Engineer: The target is an acyltransferase from Pseudomonadota.

Target sequence: VHSHALCESENIGKDSRVWAFAHILPGARLGSECNVCDNVFIENDVIIGSRVTLKCGVQVWDGITIEDDVFIGPNATFTNDLFPRSKVYPQTFSRTIIRKGASLGANCTILPGITIGMNAMVGAGAVVKRSVPP

Starting minibinder: GRAALYAESAEAIRDFMEQNKEAFRRRSALGEPFIVIFAAELDDGYTYQFVLHVKPDEDGNADIEAYVDIDDELYLSATVIFDGDVFDVSVAN

Predicted complex (target, then binder):
């Protein structure tokens, strides 16, 4: 863990790297061999598998699951509010799942509650508005 | 018209697939269906989003259905046959 990172979680698998200015909250779980690049923010109710790469500037909110071998490009954005106004404050049940082997391009946007299927490719700047049916 | 849009879409789809051919080859070799989503600006100056449904076979070849997203509706704009090296693109009618 880099000396300028704020890694508050003890559930970080072997050989994972946490780089400068990354912030990981205590409840987060990460597998082995992950790469958490500069300025990544990871909340508490987050499960991240092994061999996951989170490039610079990604925020991983509560309720997101990222499976093994996923690549998330710089400044890819997960959203959890389609209409940013006052919200029901104590609970949000939007679950976003990025399945094994998916790649998310730089600056892509994932709308709330989306499942990205195994090995999917999301190009840079794309907006994923719905889970893709089989 | 719509036919011109589909022809331009097919070019954008071909360009994206060619730029990412190795990734398509590797994923197709796994033999399981996968989805590709990307955005491209067409000659009308607007940015369109495309959704590709990739369906590999046992040999790592693939049939691909390419949709353009217009006002949150997906329209089949091209079909593609991929043999591991060449993308054979046919514009949808």
């Amino acid at each position: 863990v880099h000396s300028h990172a704020l890694c508050e979680s003890e559930n970080i698998g072997k050989d994972s790297r946490v780089w400068a200015f990354a912030h990981i909250l205590p409840g987060a779980r990460l597998g082995s061999e992950c790469n958490v690049c500069d300025n990544v923010f990871i909340e508490n109710d987050v499960i991240i598998g092994s061999r996951v790469t989170l490039k610079c500037g990604v925020q991983v909110w509560d309720g997101i699951t990222i499976e093994d071998d996923v690549f998330i490009g710089p400044n890819a954005t997960f959203t959890n509010d389609l209409f940013p106004r006052s919200k029901v404050y104590p609970q949000t049940f939007s679950r976003t799942i990025i399945r094994k082997g998916a790649s998310l391009g730089a600056n892509c946007t994932i709308l709330p509650g989306i499942t990205i299927g195994m090995n999917a490719m999301v190009g840079a700047g794309a907006v994923v508005k719905r889970s893709v049916p089989p | 018209g719509r036919a011109a849009l589909y022809a331009e879409s097919a070019e954008a789809i071909r360009d994206f697939m060619e730029q990412n051919k190795e990734a398509f080859r590797r994923r197709s070799a796994l033999g399981e269906p996968f989805i590709v989503i990307f955005a491209a600006e067409l000659d009308d100056g607007y940015t369109y989003q495309f959704v590709l449904h990739v369906k590999p076979d046992e040999d790592g070849n693939a049939d691909i259905e390419a949709y353009v997203d217009i006002d949150d509706e997906l329209y089949l704009s091209a079909t593609v046959i991929f043999d591991g090296d060449v993308f054979d693109v046919s514009v949808a009618n």

Analyst: All structures and effects on binding here are computed predictions, not measurements.

Engineer: Estimate whether R27Y/I35Y/F38Y improves, impairs or maintains binding.

Analyst: It likely impairs binding severely. Originally, binder R27 hydrogen-bonds to target G101, S103 and N119, I35 pairs backbones with target M121, and F38 grazes the target. The tyrosines may be too bulky, but this candidate cannot be placed reliably, so their contacts are unknown.

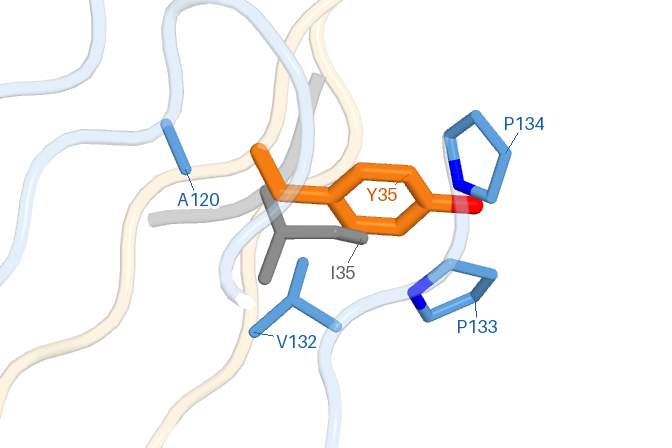
I35Y near target A120 and V132–P134, with the old side chain gray, the new one orange and target residues blue. In every panel, a dashed line is a polar contact in that particular model; the discussion ignores those that don't recur across predictions.

Engineer: Would I35P/Q49N/D85E be worth keeping?

Analyst: Yes, predicted binding improves, making this the best design so far. Binder P35 keeps the backbone bond to target M121 and extends its packing from V132 to A120, P133 and P134, suggesting that the compact ring suits this nonpolar patch. Binder N49 still bonds to target V127, and E85 makes no lasting contact. No substitution's effect is isolated.

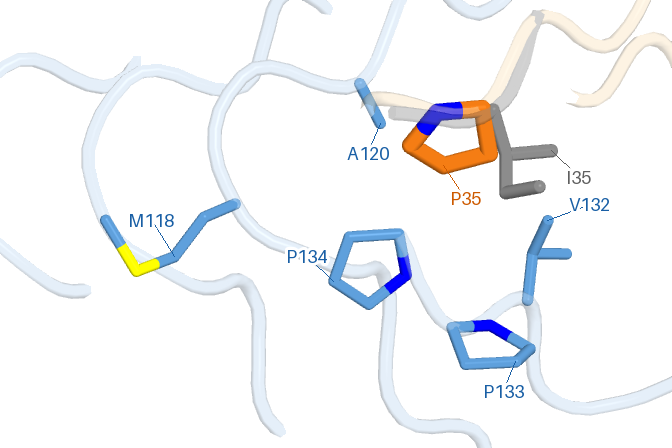
I35P beside target M118, A120 and V132–P134.

Engineer: Does the E8S/A39D candidate lose affinity?

Analyst: No, it gains predicted affinity, and both substitutions carry forward. Binder A39 only skimmed the surface, whereas D39 rests against target A126 and hydrogen-bonds to the V127 backbone. A carboxylate is a good partner for a backbone amide, so that bond plausibly helps, although binder S8 could contribute without contact.

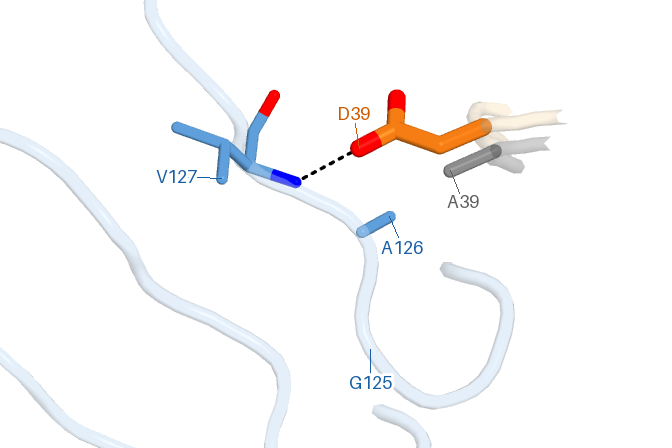
A39D beside target G125, A126 and V127.

Engineer: How does P35E/D39A compare in affinity with the best design so far?

Analyst: It is predicted to fall far short. Binder E35 retains the backbone pairing and target V132 but loses G117, A120, P133 and P134. Binder A39 gives up the bond to target V127. Both losses probably matter.

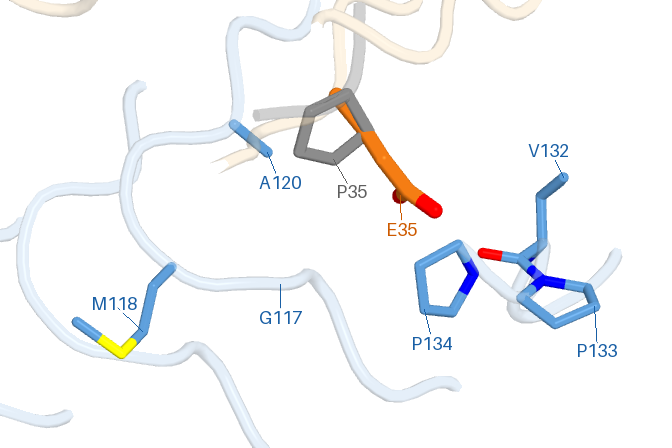
P35E among target G117, M118, A120 and V132–P134.

Engineer: Would D72I/E73A be a step backward?

Analyst: Yes, modelled binding worsens. The binder loses the salt bridge from D72 to target K129 and the light touch of E73 on target R130. Its unchanged D69 also stops bridging to R130. Removing acids seems to spoil the match with this basic patch.

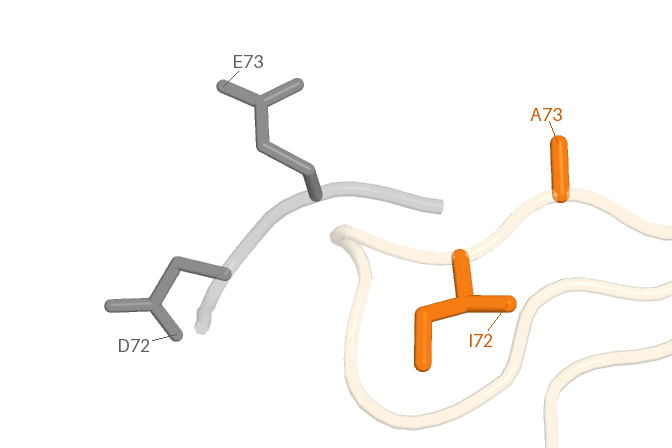
D72I/E73A, with the old binder laid onto the new pose and no target residue close enough to draw.

Engineer: What would you expect F34M/D69E/D72F to do to binding?

Analyst: Likely impair it greatly. Binder M34 still meets target N119, but the salt bridges from binder positions 69 and 72 vanish. F72 lies against target R130 instead, apparently a poor exchange. E69 keeps its charge yet hardly touches that arginine, so side-chain length may matter too.

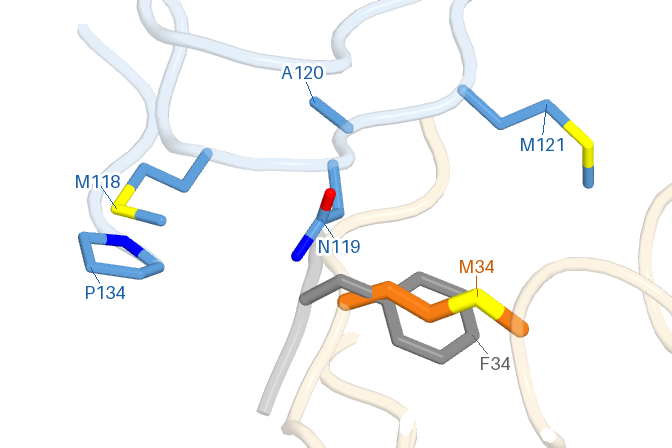
F34M near target M118–M121 and P134.

Engineer: Is F16W/L30F/D39S worth adopting?

Analyst: No, predicted binding declines. Binder W16 shifts from target G123 to M121, and F30 sits more fully against target N119. However, binder S39 loses the bond to target V127, perhaps because serine is too short, and the aromatic contacts do not appear to compensate.

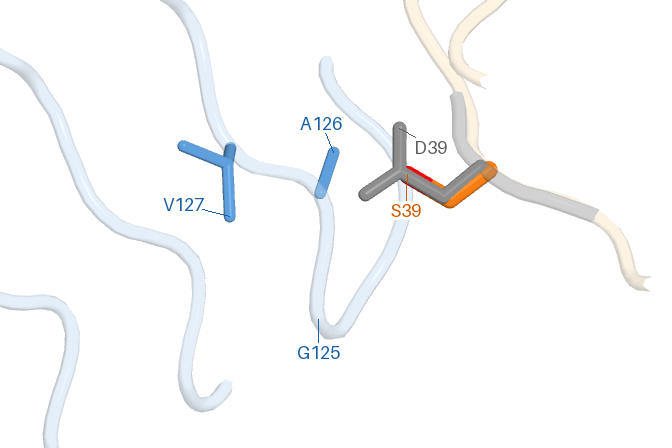
D39S beside target G125, A126 and V127.

Engineer: Does P35T/I37V cost affinity?

Analyst: Yes, the predicted loss is large. Binder T35 adds hydrogen bonds to the backbone of target P133 and P134 but leaves G117 and A120. The binder's smaller V37 no longer reaches target V128, and N49 loses its bond to target V127. The added polar bonds seem unable to replace a snug fit.

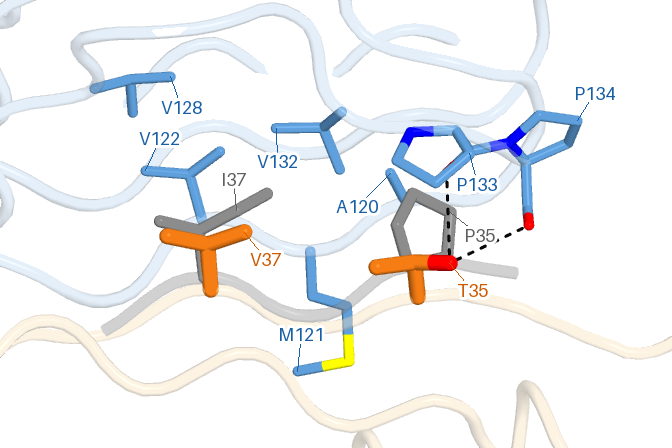
P35T/I37V with target A120–V122, V128 and V132–P134.

Engineer: Where does A7R/F50H/S77A stand against the best design so far?

Analyst: It matches it closely in predicted affinity and is not carried forward. None of these binder positions holds a stable target contact before or after. Binder D69 loses its packing against target K129 but keeps its salt bridges, suggesting that the packing is dispensable.

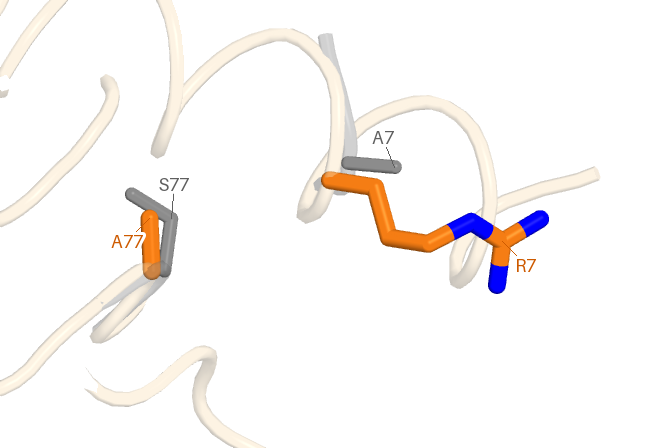
A7R/S77A, with no target residue near enough to show.

Engineer: Would F24N/F34L set the binder back?

Analyst: Yes, expected binding worsens sharply. Binder F24 lay against target M121, and F34 against target N119. Polar asparagine is probably a poor partner for methionine, and leucine offers less surface than phenylalanine, but the modelled placement is too uncertain to confirm either idea.

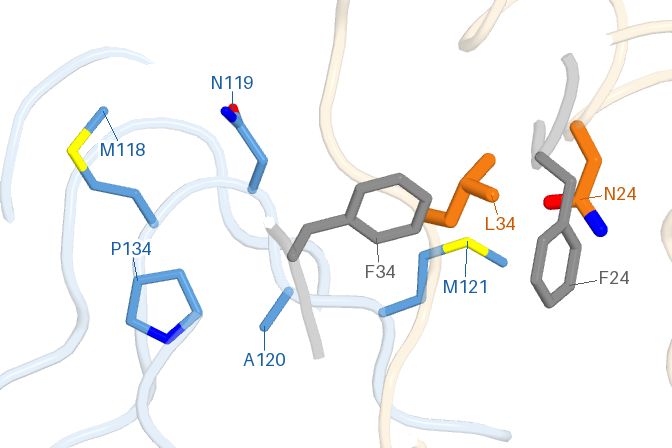
F24N/F34L laid onto the earlier design's pose, near target M118–M121 and P134.

Engineer: Is F34L/D72A/E73F likely to improve, impair or maintain binding?

Analyst: Likely to impair it badly. The binder gives up the ring beside target N119 and acids facing target K129 and R130. Either change could be responsible, and no dependable binding arrangement emerges to separate them.

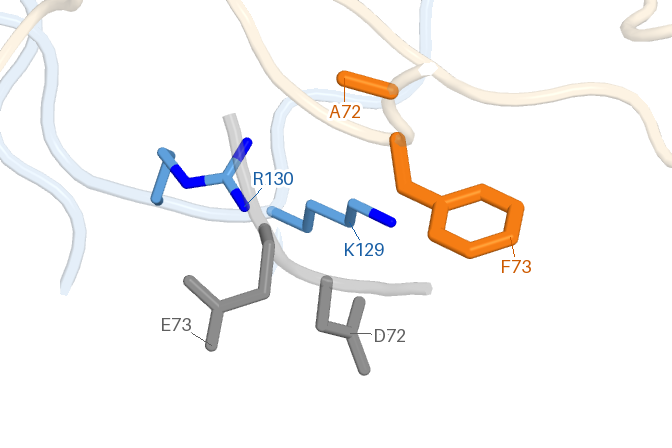
D72A/E73F laid onto the earlier design's pose, beside target K129 and R130.

Engineer: If A23V/F34A/E73I were adopted, would it pay off?

Analyst: No, computed binding declines steeply. Binder V23 and A34 still touch target M121 and N119, respectively, while I73 loses a faint contact with target R130. Elsewhere, binder F24 leaves target M121, and binder R27 loses its bonds to target G101 and S103. The altered side-chain sizes may shift the helix carrying both.

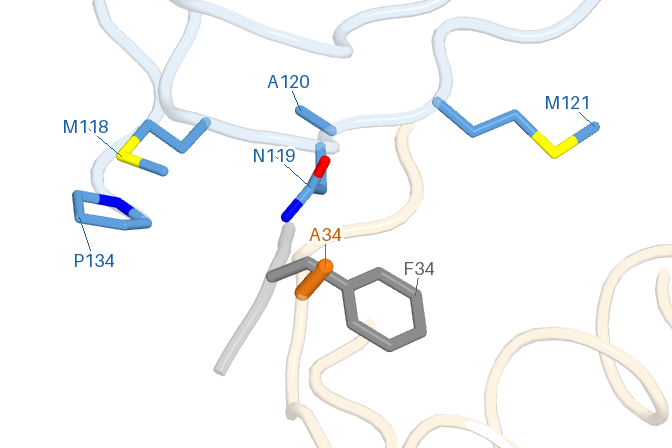
F34A near target M118–M121 and P134.

Engineer: Does P35E/D39A/N49Q give up affinity?

Analyst: Yes, a great deal in the predictions. Binder Q49 adds packing against target A126 and V127, but E35 again loses most of proline's contacts and A39 disengages. Binder A23 and F24 also leave target M121. Restoring glutamine does not rescue P35E/D39A.

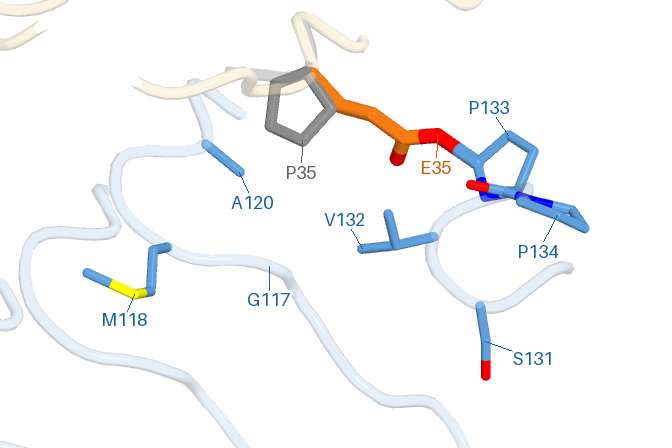
P35E with target G117, M118, A120 and S131–P134.

Engineer: How does F24I/V36F/D69E measure up to the best design so far?

Analyst: Its predicted affinity is far lower. Binder F36 touches target M121 as valine did, but binder A23 and I24 do not, possibly because the new ring crowds the helix. Binder E69 bridges to target R130 but loses K129, again hinting that aspartate fits better.

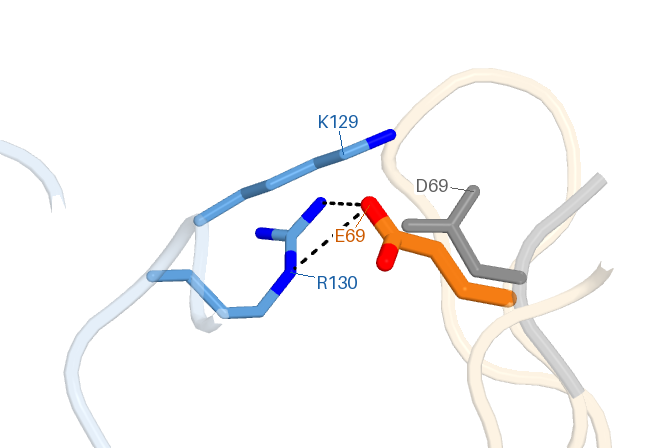
D69E beside target K129 and R130.

Engineer: Would P35D/D39A be a move backward?

Analyst: Yes, modelled binding is much worse. Binder D35 keeps only the backbone bond to target M121, and A39 cannot bond to target V127. Like glutamate, aspartate seems ill suited to proline's nonpolar surroundings, though both acids appear only alongside D39A.

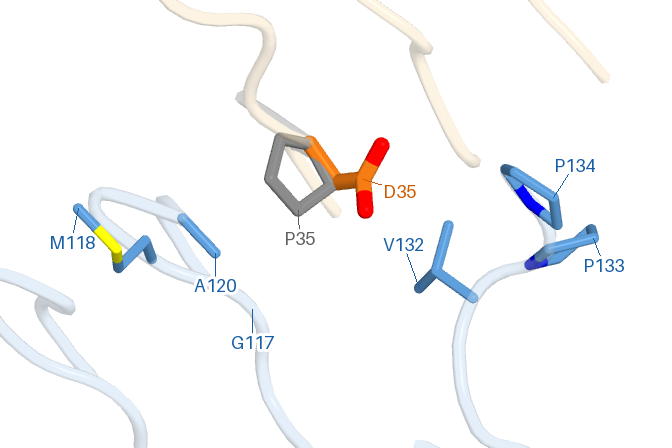
P35D among target G117, M118, A120 and V132–P134.

Engineer: Estimate how D43F/V54A/S90T affects binding.

Analyst: It likely improves binding, and these substitutions are kept. None of the positions contacts the target steadily, before or after. Binder R27 gains packing against target N119, and binder H53 gains a bond to the backbone of target P133. A subtle adjustment of the fold is possible, but the contacts do not directly explain the gain.

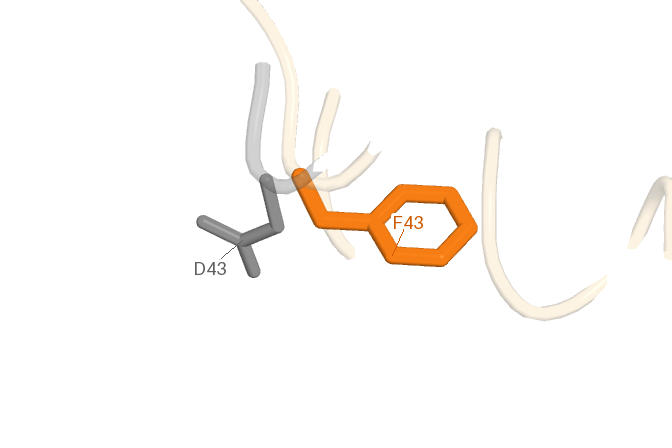
D43F, with no target residue within drawing range.

Engineer: Which design comes out best overall?

Analyst: The one carrying E8S/I35P/A39D/D43F/Q49N/V54A/D85E/S90T. It is predicted to bind far better than the starting design, with a confidently modelled interface.

Final sequence: GRAALYASSAEAIRDFMEQNKEAFRRRSALGEPFPVIFDAELFDGYTYNFVLHAKPDEDGNADIEAYVDIDDELYLSATVIFDGEVFDVTVAN

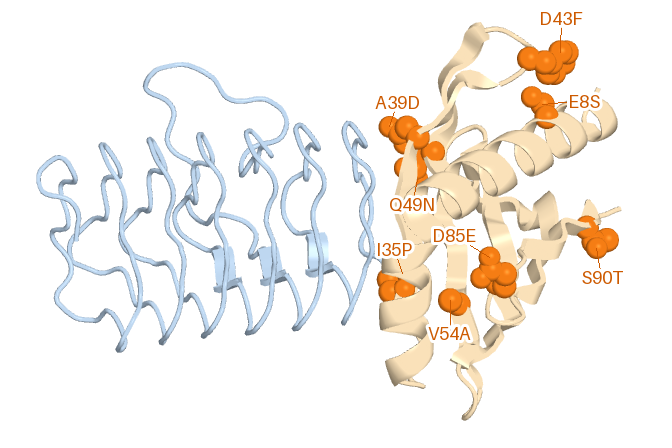
The whole final complex, with the target pale blue, the binder pale orange and side chains that differ from the start as orange spheres.

Engineer: What does this target want from a binder?

Analyst: The predictions favor a strand that pairs with the backbone of target M121 and G123 through binder positions 35 and 37. Because the substitutions come in groups, individual preferences are inferences. Proline suits binder 35, against target A120 and V132–P134, and isoleucine suits binder 37. The binder's D39 and N49 supply polar groups for the backbone of target V127, as H53 does for target P133 and P134.

Around target M121, the predictions favor the binder's nonpolar A23, F24 and V36, with aromatic F34 beside target N119 and R27 hydrogen-bonding nearby. Target K129 and R130 call for acids, preferably aspartates at binder 69 and 72.

The predictions argue against acidic or polar side chains at binder 35, shrinking 39, removing the rings at 24 and 34, and lengthening D69 or neutralizing D72.